# Shaping a minibinder against a HicB-like antitoxin

The target is the HicB-like antitoxin of toxin-antitoxin system domain-containing protein.

Target sequence, which may be a single domain of the protein: MELTAIIKEGEKQFVALCPEIDAVSQGFSVEEALDNLKEAVEVYIEEMGLPEEIKRSDTLIAHFEVFPHGETTRSIRT

Starting minibinder sequence: SFDRLLDLWRRRVKREIMNPEVREELLNDIDEAKRRFEEIDEEDLSEDEKFELKAEIIEVLHRKISRAFLENPN

Structure prediction before any mutation:
């Protein structure tokens, strides 16, 4: 089966997120972060089973713009 | 078994969580989950009921660990 990875560059490591399972892993390269994520997701599914949401749904990826006021992030409206 | 998942999480937390206070808290949570599994196994319950109780513990722990990785990536 095919799942989604969203990868973010951190200060010391790459962070990989699988939104379908809400699983997160890290690594010192994109490849390492993906390998760690794959292992975590595989063990989770083997032990917990495949969530019902994954059986019936596609993941969509969207981008949107925001225009924050100033530099404060304490009060963010969504 | 869920023990495979707990062992994997223990290894990842030790390796990847740099904040020592967060790391210790998560390791303690994992150890507590192992103790709860032993208690559940000793209860007079069906296999399905034992699985459900353990799975609930795993789901709670999964969300906490995943949040910690997002908040402490360095």
């Amino acid at each position: 089966m095919e799942l989604t990875a969203i990868i973010k560059e951190g200060e010391k490591q790459f962070v990989a997120l699988c939104p379908e399972i809400d699983a997160v892993s890290q690594g010192f390269s994109v490849e390492e972060a993906l390998d760690n994520l794959k292992e975590a997701v595989e063990v989770y599914i083997e032990e917990m089973g495949l969530p019902e949401e994954i059986k019936r749904s596609d993941t969509l990826i969207a981008h949107f713009e925001v225009f924050p006021h100033g530099e404060t992030t304490r009060s963010i409206r969504t | 078994s869920f023990d495979r998942l707990l062992d994997l999480w223990r290894r990842r937390v030790k390796r990847e969580i740099m904040n020592p206070e967060v790391r210790e808290e998560l390791l303690n949570d994992i150890d507590e989950a192992k103790r709860r599994f032993e208690e559940i196994d000793e209860e007079d319950l069906s296999e399905d009921e034992k699985f459900e109780l353990k799975a609930e513990i795993i789901e709670v722990l999964h969300r906490k660990i995943s949040r910690a990785f997002l908040e402490n990536p360095n």

All structures here are computed models of the binder with its target, and all binding outcomes are predictions drawn from them, not measurements.

## The binder's termini and helices 1 and 3

Ser1Lys and Asn74His on the binder leave predicted binding about level with the starting design, which is the current lead. The start has no reliable placement on the target, whereas this variant sets Lys1 against target Glu47 and His74 against target Lys12 and Gln13. Chain ends are often mobile, which may be why these contacts bring no advantage. Neither edit is kept.

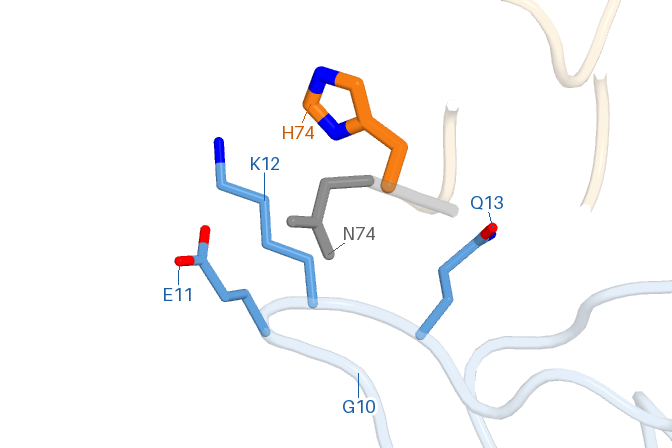
The binder's Asn74His edit, with the old side chain in gray, the new one in orange, and target Gly10, Glu11, Lys12 and Gln13 in blue. These views use one predicted model apiece and draw its polar contacts as dashes; the text follows the consensus of the predictions, so the two can differ.

The Ala55Val and Asn74Gln edits together seem to do nothing for predicted binding. Valine adds nonpolar bulk to binder helix 3, and glutamine lengthens the terminal side chain without changing its chemistry. The binder still finds no definite position, and the lead stays.

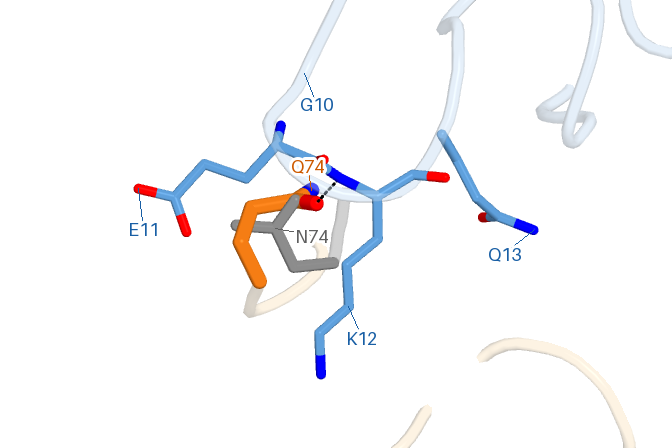
Binder edit Asn74Gln, with target Gly10, Glu11, Lys12 and Gln13.

Leu8Phe with Asn72Val is expected to leave the complex about as stable as before. Phe8, in binder helix 1, rests on Glu39, Ala40 and Val43 of the target's helical surface, while Val72, in the binder's tail, makes no lasting contact. An aromatic ring can evidently fit here in the model, but the pair offers no gain and is dropped.

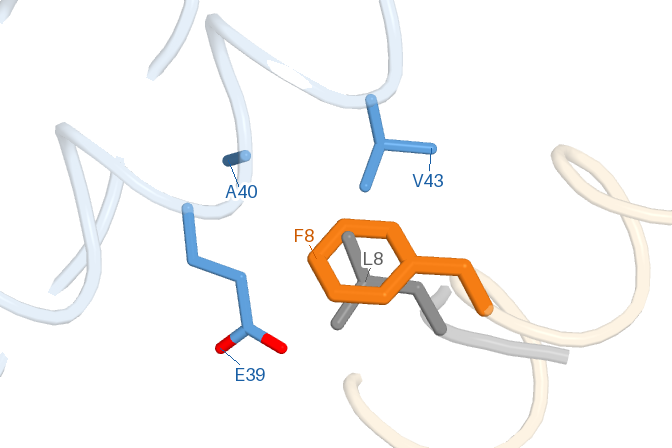
Binder edit Leu8Phe, with target Glu39, Ala40 and Val43.

The binder with Glu59Leu is a weaker predicted hit than the current lead. This edit trades a negative charge in helix 3 for a hydrophobic side chain. Neither design docks convincingly, so contacts cannot explain the loss. Glu59 stays.

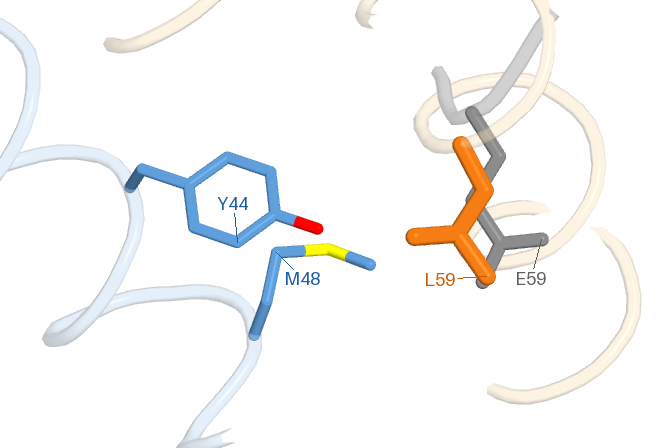
Binder edit Glu59Leu, with target Tyr44 and Met48.

Predicted affinity for the Arg12Ser and Asn74Gln variant stays about the same, and it is set aside. Helix 1 loses a long, positive side chain, and the binder's placement remains uncertain. A neutral result in such a design says little about what that arginine could do in a formed interface.

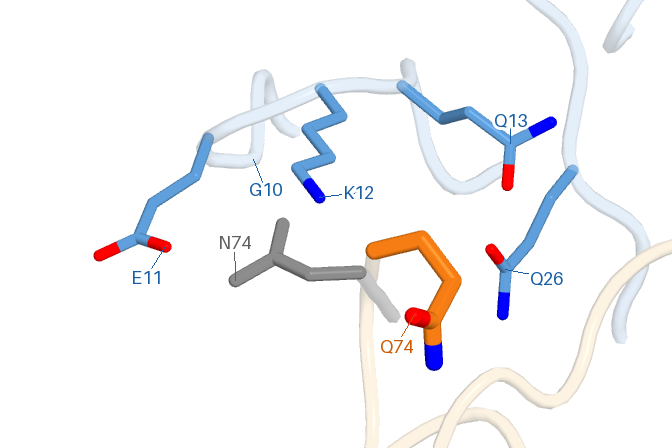
Binder edit Asn74Gln, with target Gly10 through Gln13 and Gln26.

Between the current lead and the Phe2Tyr and Phe69His variant, neither is predicted to be the better binder. Binder Tyr2 lies against target Glu47 and Met48, with a backbone hydrogen bond to Glu47. His69, in binder helix 3, meets the target strand at Val24, Ser25 and Gln26. The variant reaches both patches without outranking the lead, and is not kept.

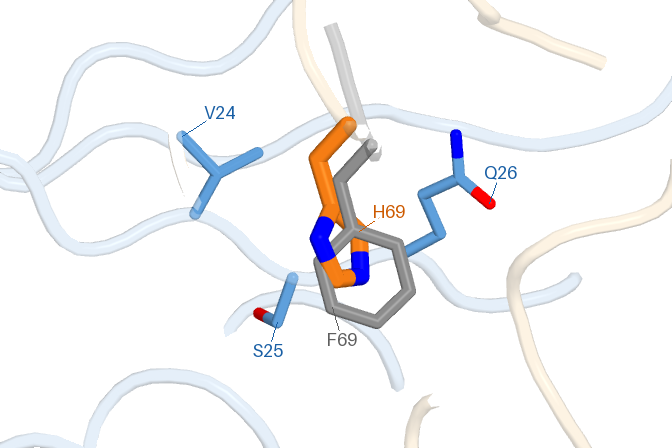
Binder edit Phe69His, with target Val24, Ser25 and Gln26.

## The end of helix 3 and the target's strands

Leu70His and Asn74Gly on the binder take predicted binding down from the current lead. Histidine makes the end of helix 3 more polar, and glycine can loosen the tail. With no dependable complex before or after, the cause is unclear, and both edits are discarded.

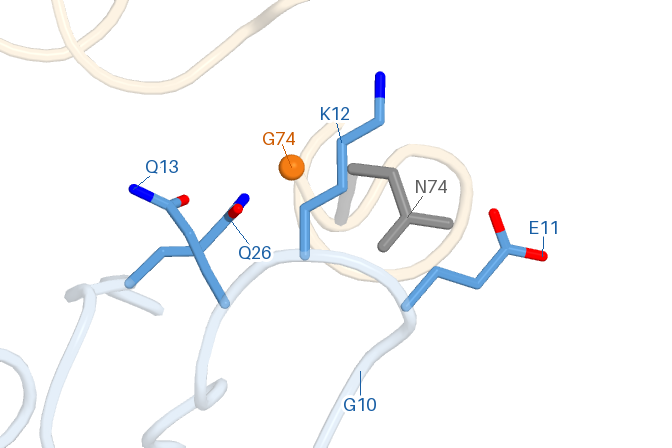
Binder edit Asn74Gly, with target Gly10 through Gln13 and Gln26.

The Phe69Leu and Leu70Trp edits seem to help predicted binding greatly. The previously unplaced binder now settles on the target's strands. Leu69 contacts target Val24 and Gln26 and makes a backbone hydrogen bond to Gln26. Trp70 spreads over target Lys8, Val15, Leu17 and Val24, with a backbone hydrogen bond to Lys8.

The valines, the leucine and the lysine's carbon chain offer a nonpolar surface that plausibly suits a broad indole ring, while Leu69 may fit neatly alongside. Because the edits arrive together, neither can take sole credit. This variant becomes the current lead.

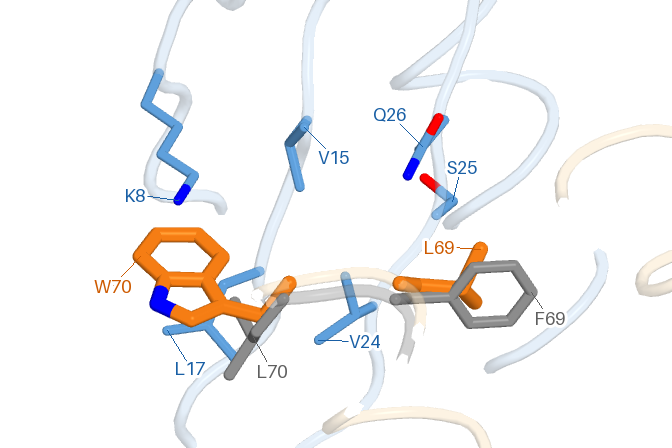
Binder edits Leu70Trp and Phe69Leu, with target Lys8, Val15, Leu17, Val24, Ser25 and Gln26.

Arg15Ala with Leu69Phe is expected to weaken the complex severely. In helix 1, alanine removes the salt bridge from binder Arg15 to target Glu39. Phe69 keeps the contact with target Val24 and the backbone hydrogen bond to Gln26, but no longer nestles against that glutamine. Binder Trp9 also leaves target Tyr44, and new backbone hydrogen bonds from the tail do not compensate. The lost charge pair, the bulkier ring or both could be responsible, and the lead stands.

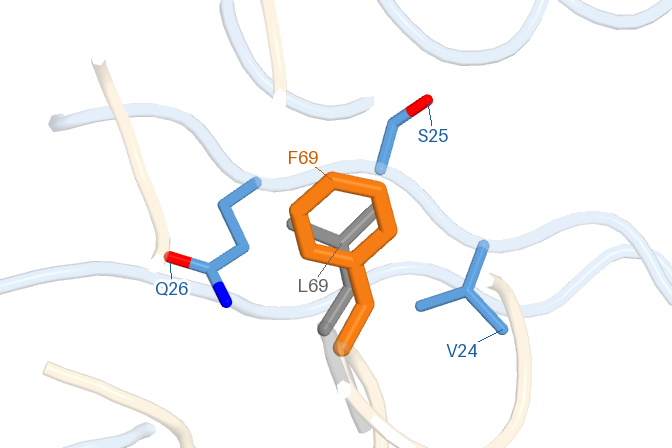
Binder edit Leu69Phe, with target Val24, Ser25 and Gln26.

The binder with Trp70Asp and Pro73Gly is a far weaker predicted hit, and is rejected. It loses its defined position on the target. A small, charged aspartate is probably a poor substitute for tryptophan on a nonpolar patch, where it would have to shed water. Binder Pro73 only grazes target Gly10, Gln13, Val15 and Gln26 in the lead, though losing its rigidity could also matter.

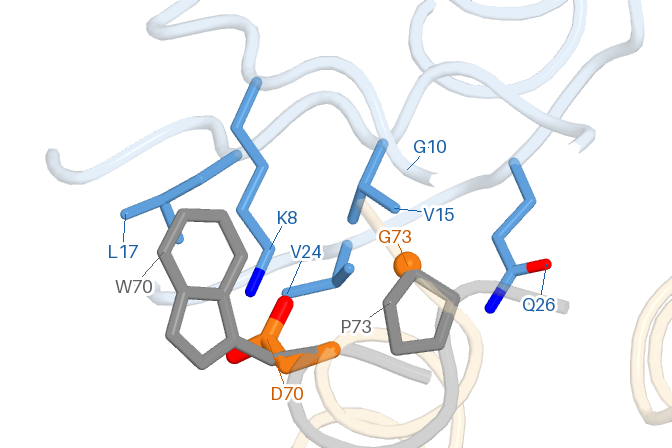
Binder edits Trp70Asp and Pro73Gly, overlaid on the lead's pose, with target Lys8, Gly10, Val15, Leu17, Val24 and Gln26.

Predicted affinity for the Leu69Tyr and Pro73Gly variant goes down sharply. Where Leu69 sits against target Val24 and Gln26 in the lead, the variant yields no trustworthy complex. Tyrosine may be too bulky beside Trp70, but Pro73Gly is shared with the previous variant and could contribute to both losses. The lead keeps Leu69 and Pro73.

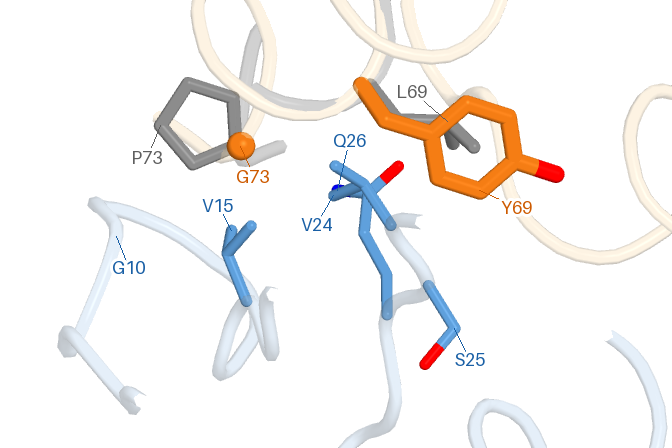
Binder edits Leu69Tyr and Pro73Gly, with target Gly10, Val15, Val24, Ser25 and Gln26.

## The target's helical surface

Of the current lead and the Ala55Val variant, the better predicted binder is the variant. Ala55 in binder helix 3 hardly reaches target Met48, whereas valine's two extra methyl groups bring it into firm contact. Better coverage of this nonpolar side chain is the likely benefit, and Val55 is carried forward. The same edit showed no gain alongside Asn74Gln in the starting design, perhaps because such a refinement needs a binder that is already seated.

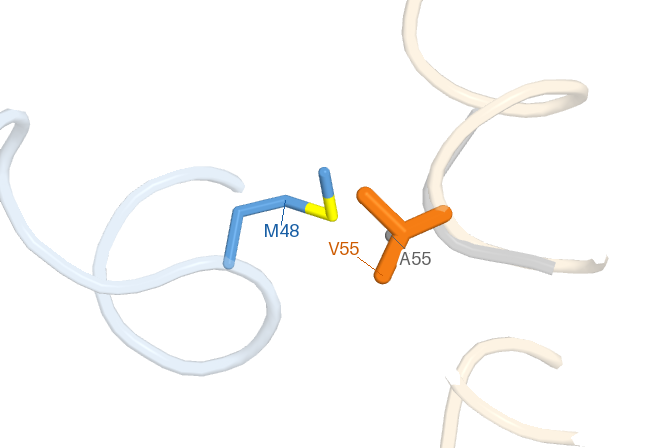
Binder edit Ala55Val, with target Met48.

Leu8Lys on the binder sends predicted binding far below the current lead. Leu8 lies against target Glu39 and Val43. Lysine still touches Val43 and forms a salt bridge with Glu39, but binder Arg15 loses its own bridge to that glutamate. The edit may therefore just exchange one charge pair for another while giving up a hydrophobic side chain. Despite contacts gained elsewhere, it is rejected.

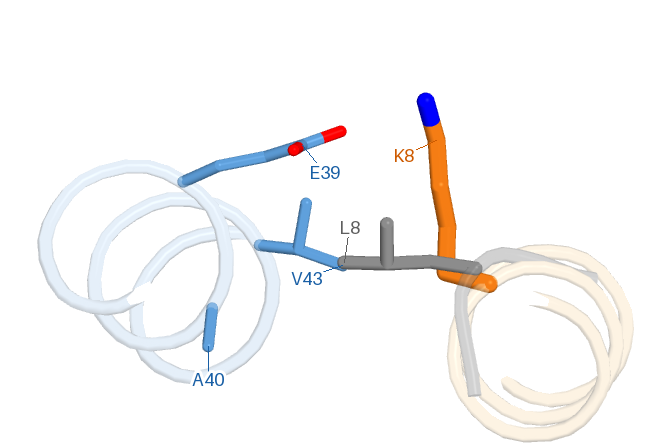
Binder edit Leu8Lys, with target Glu39, Ala40 and Val43.

The Phe2Leu and Met18Leu edits, both in binder loops, seem to make no real difference to predicted binding. Leu2 retains the contact with target Glu47 but lets go of Met48, while Leu18 meets target Gln13, which methionine only brushes. Binder Arg4 and Leu5 pick up target Glu47 and Met48 respectively, possibly making up for the missing ring. The lead is unchanged.

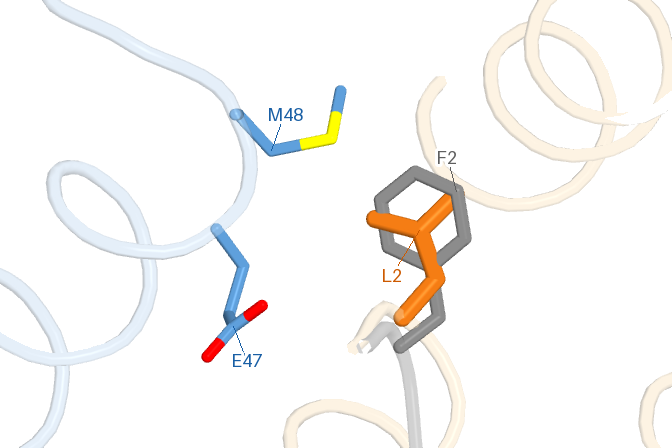
Binder edit Phe2Leu, with target Glu47 and Met48.

## The loop after helix 1, and positions along helix 3

Ile17Ala is expected to weaken the complex greatly. Ile17, in the binder loop after helix 1, has no consistent contact with the target, yet shortening it leaves the binder without a reliable placement. Direct contacts do not explain this, although an effect on the loop's shape is possible. The variant is not adopted.

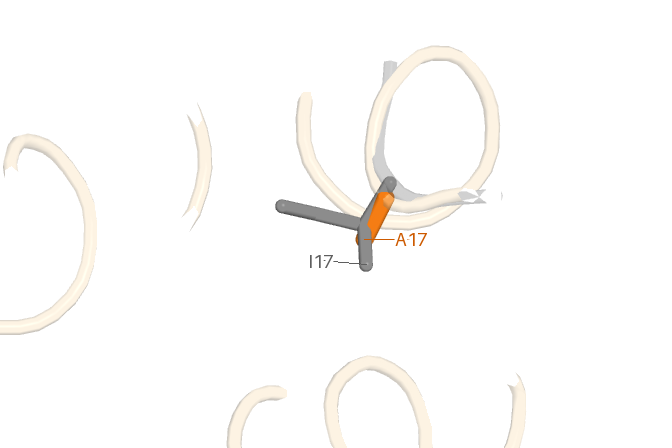
Binder edit Ile17Ala, overlaid on the lead's pose, with no target residue near enough to draw.

The binder with Glu16Arg and Ile58Lys is a much weaker predicted hit than the current lead. In the lead, Glu16 touches target Ser25 and hydrogen bonds to the backbone of Gln26. Arg16 instead contacts target Gln13 and Gln26, hydrogen bonds to Gln13 and forms a salt bridge with Glu32. In helix 3, Lys58 keeps isoleucine's contact with target Met48 and adds a salt bridge to Glu47.

These additions come with losses, as binder Phe2 leaves target Met48, and binder Leu5 and Trp9 leave target Tyr44. Salt bridges exposed to water often contribute little, and here they may not repay the lost nonpolar packing. The two edits cannot be judged separately, and both are dropped.

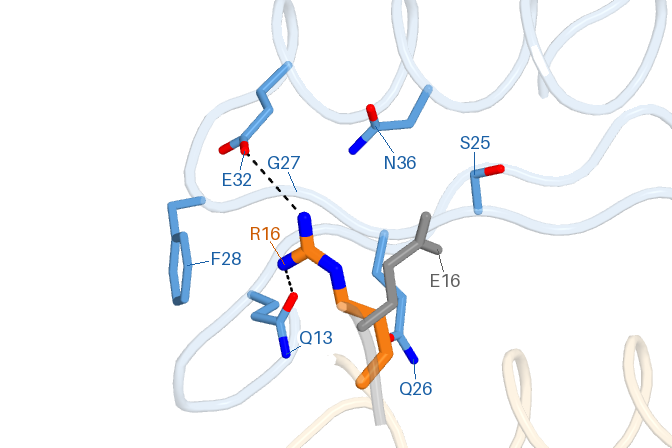
Binder edit Glu16Arg, with target residues including Gln13, Ser25, Gln26 and Glu32.

Predicted affinity for the Phe51His variant stays about the same. Neither side chain at this helix 3 position holds a contact with the target, which fits the neutral result. In the binder's tail, Asn74 gains hydrogen bonds to target Glu11 and Gln13 while Pro73 slips off target Val15, to no clear net effect. Phe51 stays.

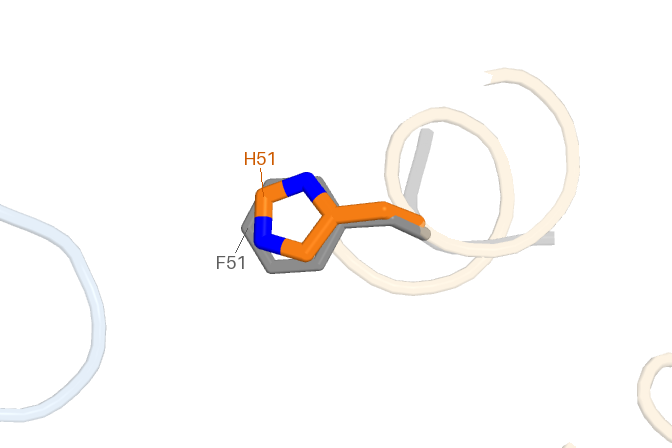
Binder edit Phe51His, with no target residue near enough to draw.

Of the current lead and the Phe2Leu and Leu69Ala variant, the better predicted binder is the lead, by a wide margin. The variant has no settled position on the target and is discarded. Since Phe2Leu was tolerated alongside Met18Leu, suspicion falls on Ala69, whose methyl group is probably too short to replace leucine against target Val24 and Gln26.

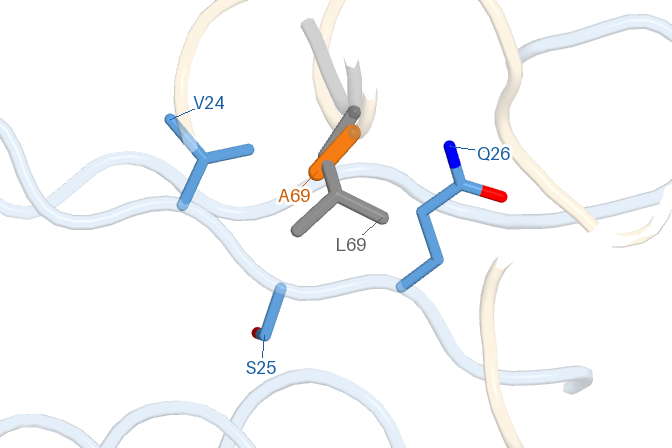
Binder edit Leu69Ala, overlaid on the lead's pose, with target Val24, Ser25 and Gln26.

Glu16Ala and Ile17Ala on the binder bring predicted binding up from the current lead. Ala16 gives up glutamate's contact with target Ser25 and its hydrogen bond to Gln26, which it now only skims. Ala17, unlike the isoleucine, reaches target Lys12 and makes a backbone hydrogen bond to Gln26. Binder Arg12 exchanges a hydrogen bond to the backbone of target Val24 for bonds to Ser25 and the backbone of Asn36. Binder Leu8 shifts from target Val43 to Ala40, and binder Trp9 leaves target Tyr44.

Ile17Ala alone was very damaging in this same lead, so adding Glu16Ala reverses its outcome. Perhaps shortening both side chains lets the loop settle differently against the target strand. Glu16Ala is untested alone, and the two are carried forward together.

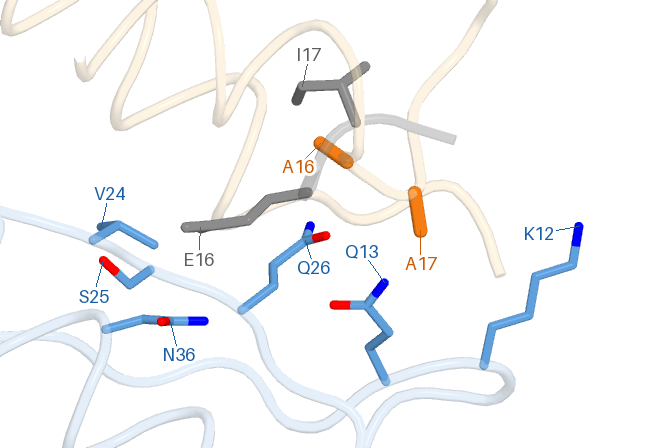
Binder edits Glu16Ala and Ile17Ala, with target Lys12, Gln13, Val24, Ser25, Gln26 and Asn36.

## The whole interface

The best design overall carries Glu16Ala, Ile17Ala, Ala55Val, Phe69Leu and Leu70Trp. It has a confidently modeled interface and is predicted to bind far better than the start.

Final sequence: SFDRLLDLWRRRVKRAAMNPEVREELLNDIDEAKRRFEEIDEEDLSEDEKFELKVEIIEVLHRKISRALWENPN

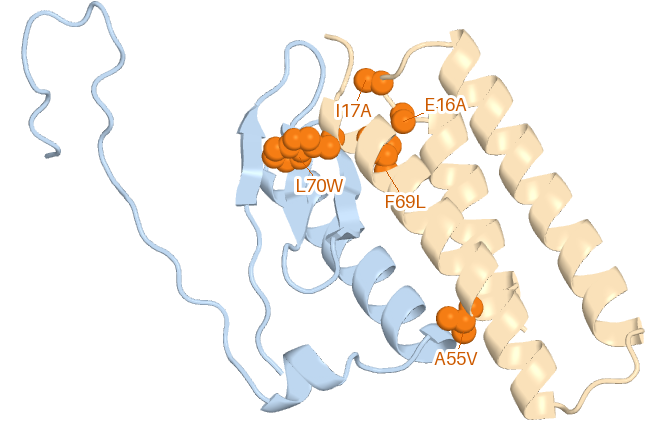
The whole final complex, with the target in pale blue, the binder in pale orange, and side chains that differ from the start as orange spheres.

On the target's strands, the predictions favor a large aromatic residue at binder position 70, covering target Lys8, Val15, Leu17 and Val24, paired with a medium aliphatic one at 69. Binder His62 and Ser66 add hydrogen bonds to the backbone of target Asp22, though no variant tests them. Small side chains are favored at binder positions 16 and 17 together, with a backbone hydrogen bond to target Gln26.

On the target's helical surface, the predictions favor nonpolar contacts bordered by positive charges. Binder Phe2, Val55 and Ile58 gather around target Met48, binder Leu5 covers target Val43 and Tyr44, and binder Leu8 meets target Glu39 and Ala40. In the final model, binder Arg11 and Arg12 pair with target Glu39, and binder Arg4 with target Glu46.

The predictions argue against lysine at binder position 8, against shortening Ile17 alone and, in the starting design, against leucine at 59. With less certainty, because these edits come in pairs, they also disfavor alanine, phenylalanine or tyrosine in place of Leu69, aspartate or histidine at 70, alanine at 15, glycine at 73, and Arg16 combined with Lys58. Overall, they favor keeping the target's nonpolar patches covered over adding salt bridges at their expense.